Student: A phenylalanine lies among the helices of this site on ClpS, the ATP-dependent Clp protease adaptor from Leptospiraceae. The target sequence is MLRQEEKATPLARENPGVQIKGQQNKQPHRLFRVRIMDNDYNTYEQVIRICMKALSIGFEEALQIALAVDHNGHADVFHGDETSARQVAAVISSIGIEVRVEPLTAS

The starting minibinder is QIEELLDFLEKILDSANDEESFEEFRYRREEVYDEFVELLRENGGGDDEDDEEGEDFRLVRAFFKTLMSSFADGKYPEIRSLRAALEALRRLLQ

Folding the sequences together gives this model.
Amino acid sequence: MLRQEEKATPLARENPGVQIKGQQNKQPHRLFRVRIMDNDYNTYEQVIRICMKALSIGFEEALQIALAVDHNGHADVFHGDETSARQVAAVISSIGIEVRVEPLTAS
Amino acid sequence: QIEELLDFLEKILDSANDEESFEEFRYRREEVYDEFVELLRENGGGDDEDDEEGEDFRLVRAFFKTLMSSFADGKYPEIRSLRAALEALRRLLQ
């Protein structure tokens, strides 16, 4: 009887004893954080729409991101592998939002 | 139907446009909540966990919840930001 691992959100590390091809390449797993920065160019609607699209989230969560950016000057919106983080960042930055993709190796 | 709900949300923001109006609104908060719930039902809304409820009604309810939470904290919210967010919601639903 096969034990199936649940498809996790953008990863923290998981090393269950049952892995099939988790280390085939010996490539390091690096987690990245996508942070979006406040600006005076984009409206709330633009920020909300692009966040909903890039992150596949609903209005309520995108609204909280927009409010956080306005209040704090930035918001962390995604954690995951580099490829996914760059894809999210590319979508969000397509409307001129400053997006920073930072590795989490510094901590 | 949705337009009535959006107009109600806008009136809430208009009512809280200064600190005195905000305090009056806090005093009447349960009346406002009851009025919103009744208006939602009159316009075809339902419970949030109901898969049959339209996505539009879910979005309006989510925004109302955000407003009530912001006002309940006792901090005078940045009305300009919430008004911009309501306009964003209006565009999403039109």

How do the two meet?

Tutor: Every structure and every outcome we discuss is computed, not measured. The binder's third and fourth helices lie against that phenylalanine, F59, and against the target's Y44, E45, R49, E60, L63 and D70. Each change is made in the binder and compared with the baseline, the best design so far.

Student: What happens with S to E at position 81, in the fourth helix?

Tutor: It is predicted to diminish binding. Serine hydrogen-bonds to the target's Y44 and D70. Glutamate bonds to H71 instead and brings its negative charge close to D70, so repulsion is a likely cause.

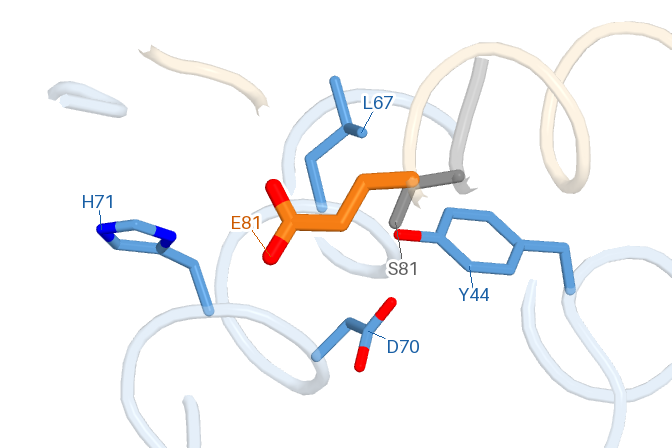
S to E at position 81 near the target's Y44, D70 and H71, with the old side chain gray, the new one orange and target residues blue. The close-ups each come from a single predicted structure, whose polar contacts are dashed; the description keeps to bonds found in a majority of the models.

Student: And L to W at position 92, near that helix's end?

Tutor: The variant scores below the baseline. Tryptophan keeps leucine's contacts with the target's R49 and F59 and adds M52, but the binder's F63, T66 and S81 each lose a contact. The bulky ring may unsettle the wider fit.

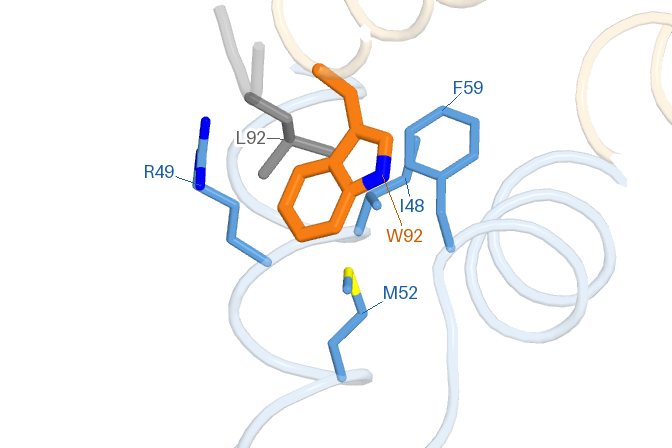
L to W at position 92, with the target's R49, M52 and F59.

Student: L to E at position 89, one turn back?

Tutor: That ranks far worse. Leucine rests against the target's F59, whereas the variant cannot be placed reliably. Burying a charge against that ring is probably costly.

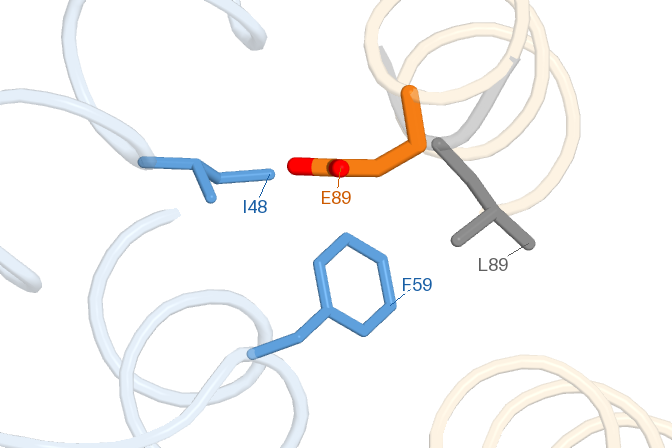
L to E at position 89, overlaid on the earlier pose beside the target's I48 and F59.

Student: How about A to L at position 62, in the third helix?

Tutor: We expect a weaker binder. Both residues touch the target's E60, so the extra hydrocarbon finds no new partner and may simply crowd a charged neighbor.

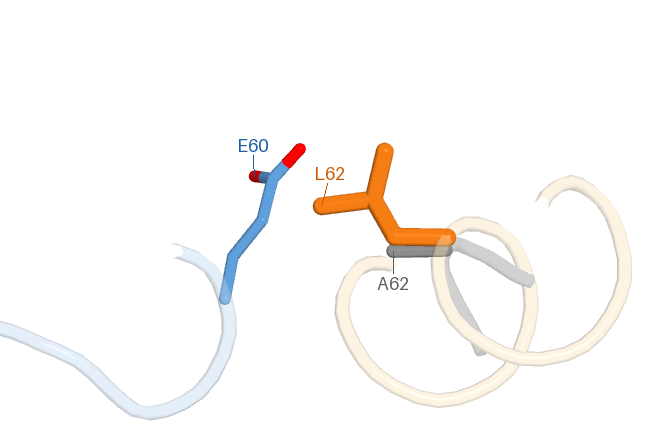
A to L at position 62 by the target's E60, with the old binder overlaid on the new pose.

Student: L to M at position 92?

Tutor: This is predicted to boost binding, and it joins the baseline. Methionine keeps the target's R49 and F59 and also reaches I48. Its flexible, unbranched chain plausibly fits where tryptophan's rigid ring is awkward.

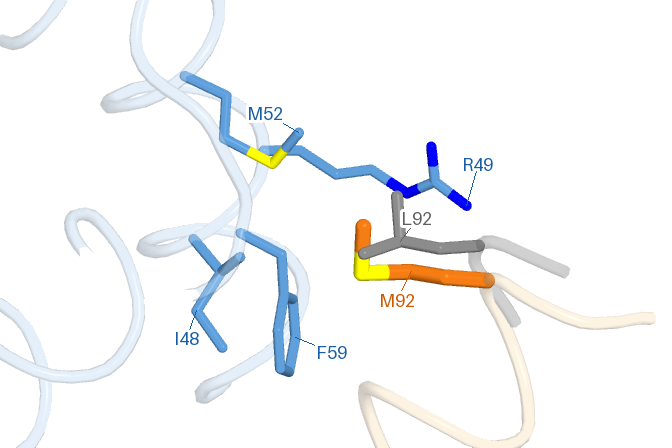
L to M at position 92, with the target's I48, R49 and F59.

Student: A to R at position 88, in the fourth helix?

Tutor: It scores far below the baseline. Alanine sits against the target's Y44 and E45, and with arginine no dependable arrangement emerges. There may be too little room, even with an opposite charge nearby.

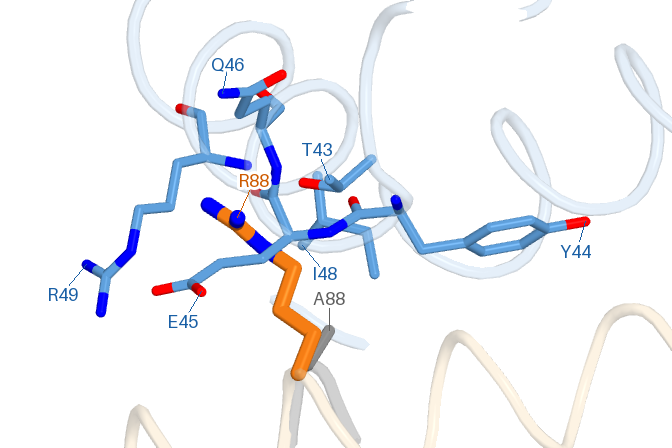
A to R at position 88, overlaid on the earlier pose near the target's Y44 and E45.

Student: What does M to Q at position 92 do?

Tutor: The variant is predicted to bind more weakly. Methionine's packing on the target's I48, R49 and F59 gives way to glancing contact with M52 and F59. Glutamine is similar in length, which suggests that a nonpolar tip matters.

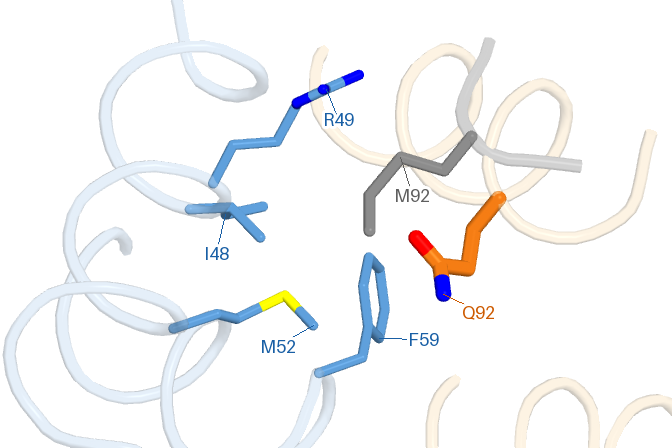
M to Q at position 92, with the target's I48, R49, M52 and F59.

Student: S to D at position 81?

Tutor: It ranks far worse. Serine donates a hydrogen bond to the target's D70, and the aspartate variant has no trustworthy placement. As with glutamate, I infer that two acids repel.

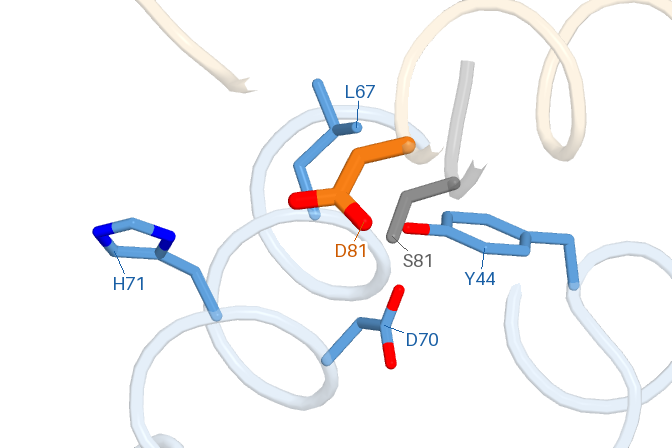
S to D at position 81, with the target's Y44, D70 and H71.

Student: E to V at position 78, in the loop before the fourth helix?

Tutor: The ranking hardly moves, so the baseline stays. Glutamate grazes the target's H71 and valine grazes L67; neither seems to contribute much.

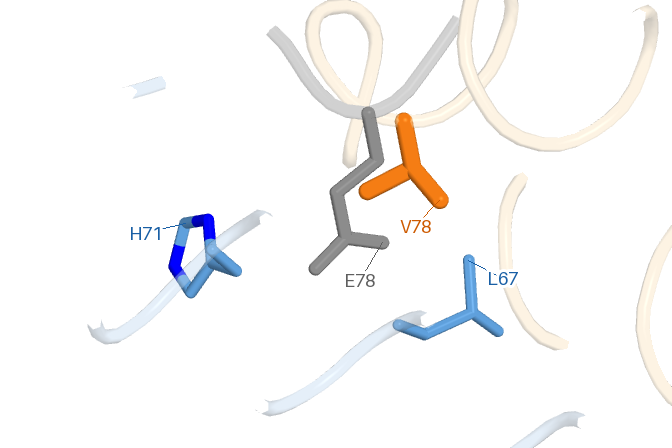
E to V at position 78, with the target's L67 and H71.

Student: L to M at position 59, in the binder's third helix?

Tutor: This is predicted to bind far more tightly and becomes the baseline. Both side chains lie against the target's F59, and the binder's F63 loses contact with the target's L63, so the contacts don't explain the gain. Methionine's flexibility and polarizable sulfur may suit the ring.

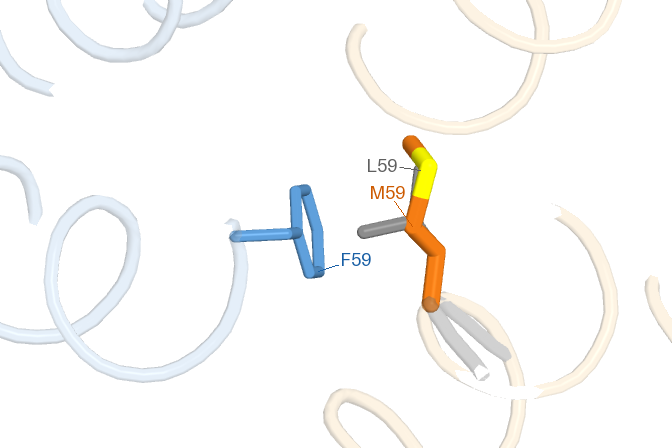
L to M at position 59 by the target's F59, with the old binder overlaid on the new pose.

Student: Y to G at position 27, in the second helix?

Tutor: It scores about level with the baseline and is not kept. Neither residue touches the target consistently. The binder's L82 picks up the target's L67, without evident benefit.

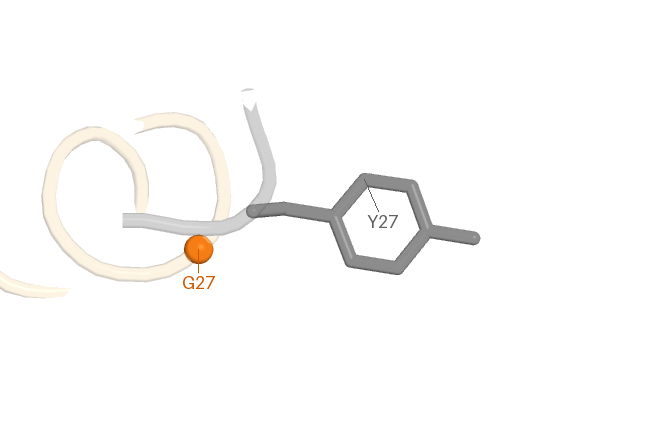
Y to G at position 27, with no target residue near enough to draw.

Student: E to Y at position 78?

Tutor: Predicted binding is essentially unchanged. Glutamate has no steady partner in this baseline, while tyrosine lies on the target's L67 and H71. Elsewhere, contacts with Y44 and F59 are both gained and lost, perhaps cancelling out.

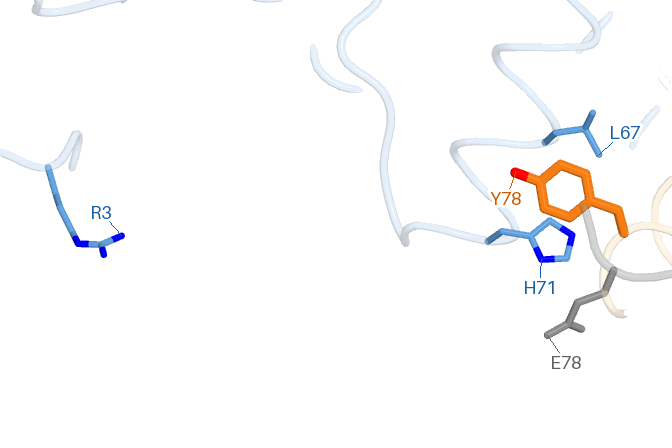
E to Y at position 78, with the target's R3, L67 and H71.

Student: A to E at position 85, in the fourth helix?

Tutor: That is expected to be a far weaker binder. Alanine sits against the target's Y44. Glutamate extends to L63 as well, probably pushing its charge into greasy surroundings.

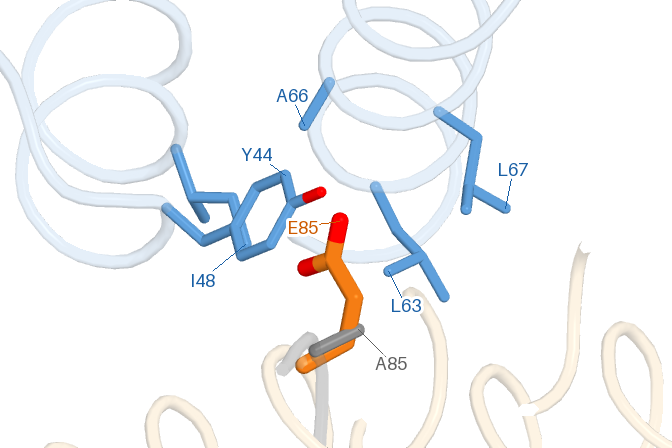
A to E at position 85, with the target's Y44, I48 and L63.

Student: Y to A at position 76, in the loop?

Tutor: It ranks about the same. Tyrosine leans on the target's H71 and alanine has no lasting contact, so that ring pairing looks dispensable.

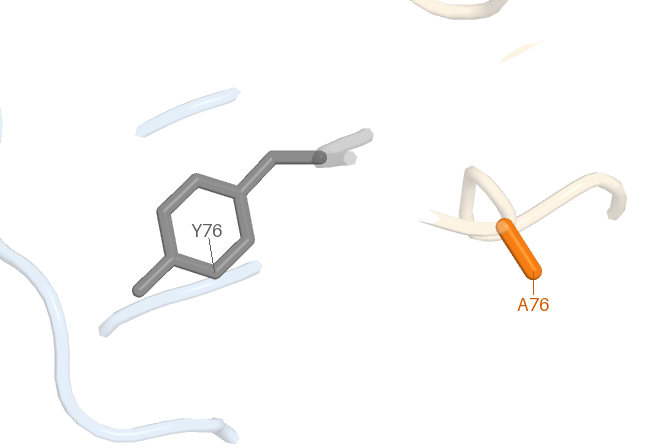
Y to A at position 76, with the old binder overlaid on the new pose and no target residue in range.

Student: A to Y at position 84, in the fourth helix?

Tutor: The prediction barely shifts. Both residues touch the target's Y44, and the binder's L82 gains L67. This position apparently has room for a ring but gets little from it.

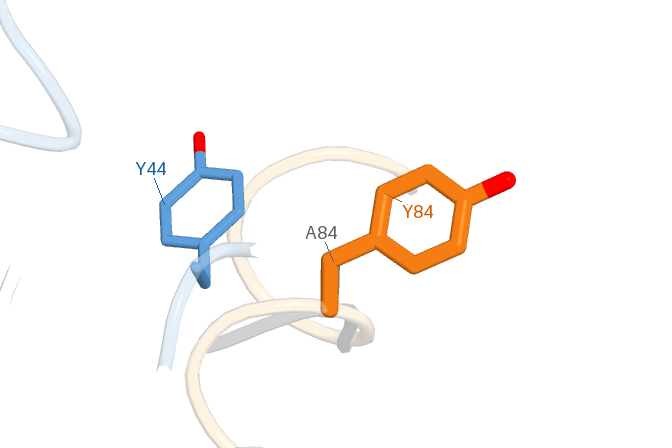
A to Y at position 84, beside the target's Y44.

Student: E to M at position 78?

Tutor: It scores on a par with the baseline. Unlike glutamate, methionine settles on the target's L67 and H71, while the binder's S81 bonds to Y44 and its L82 meets L67. Extra contacts need not mean tighter predicted binding.

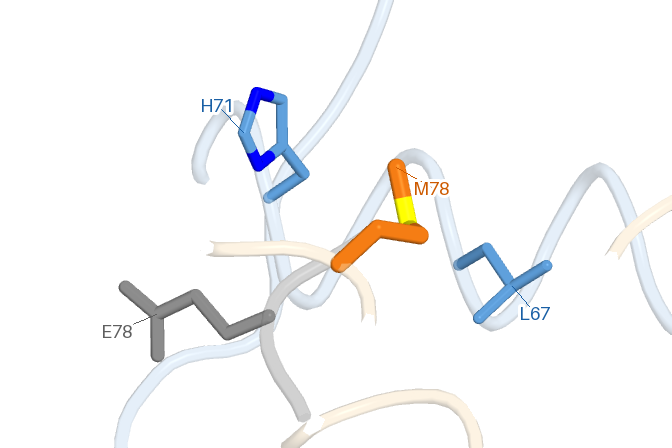
E to M at position 78 near the target's L67 and H71, with the old binder overlaid on the new pose.

Student: Y to I at position 76?

Tutor: This round makes no appreciable difference. Isoleucine gives up the target's H71, as alanine does, and the binder's L82 gains L67. None of these neutral changes is carried forward.

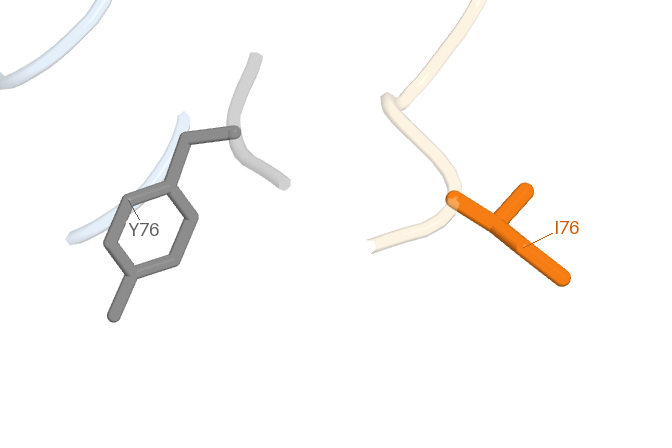
Y to I at position 76, with the old binder overlaid on the new pose and no target residue in range.

Student: T to F at position 66, in the third helix?

Tutor: It is predicted to diminish binding. Threonine touches the target's L63 and hydrogen-bonds to Q64. Phenylalanine covers L63, Q64 and L67 but cannot make that bond. The binder's F63 gains contacts and its A62 loses one, so either the missing bond or a shifted fit could be responsible.

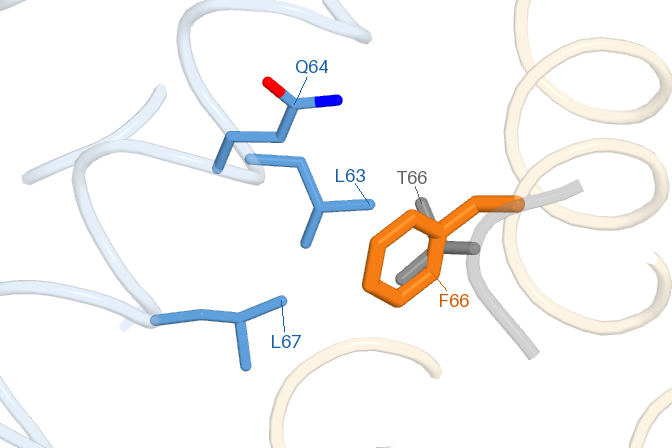
T to F at position 66, with the target's L63, Q64 and L67.

Student: A to F at position 85?

Tutor: The variant ranks worse. Alanine touches only the target's Y44, while phenylalanine also reaches I48, L63, A66, L67 and D70. Since glutamate also loses here, bulk itself may be unwelcome, with charge an added penalty.

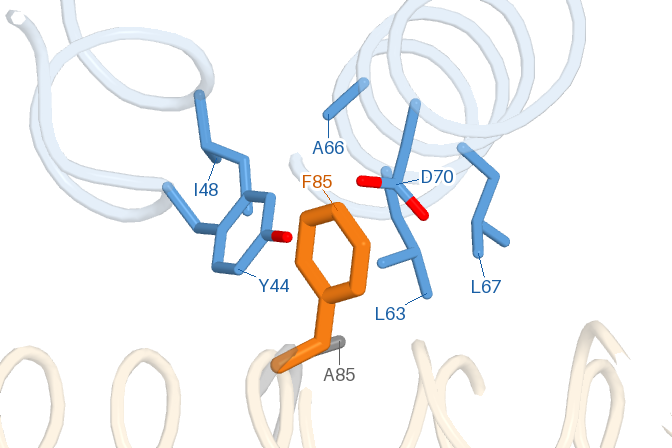
A to F at position 85, with the target's Y44, I48, L63, A66, L67 and D70.

Student: Which design comes out best overall?

Tutor: The one with L to M at positions 59 and 92. It ranks far better than the start, and its interface is predicted with confidence. Its sequence is QIEELLDFLEKILDSANDEESFEEFRYRREEVYDEFVELLRENGGGDDEDDEEGEDFRMVRAFFKTLMSSFADGKYPEIRSLRAALEALRRMLQ

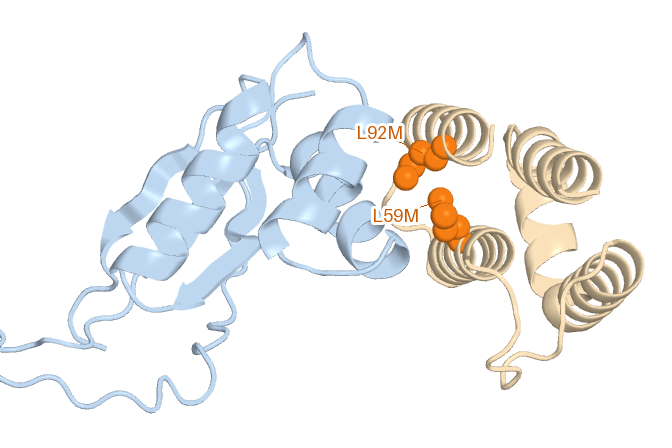
The final complex, with the target pale blue, the binder pale orange and the changed side chains as orange spheres.

Student: So what does this target want from a binder?

Tutor: The predictions favor nonpolar side chains around the target's F59: methionine at binder positions 59 and 92, and leucine at 89. They favor alanine at 85 and 88, against the target's Y44, and at 62, beside E60. Small hydroxyl residues suit 66 and 81, bonding to the target's Q64 and D70. The binder's K65 and R80 form modelled salt bridges with E60 and D70, though neither is tested by a change. Positions 27, 76, 78 and 84 tolerate the substitutions tried.

The predictions disfavor acids at 81, 85 and 89, glutamine or tryptophan at 92, and large side chains at 62, 66, 85 and 88, even ones that touch more of the target.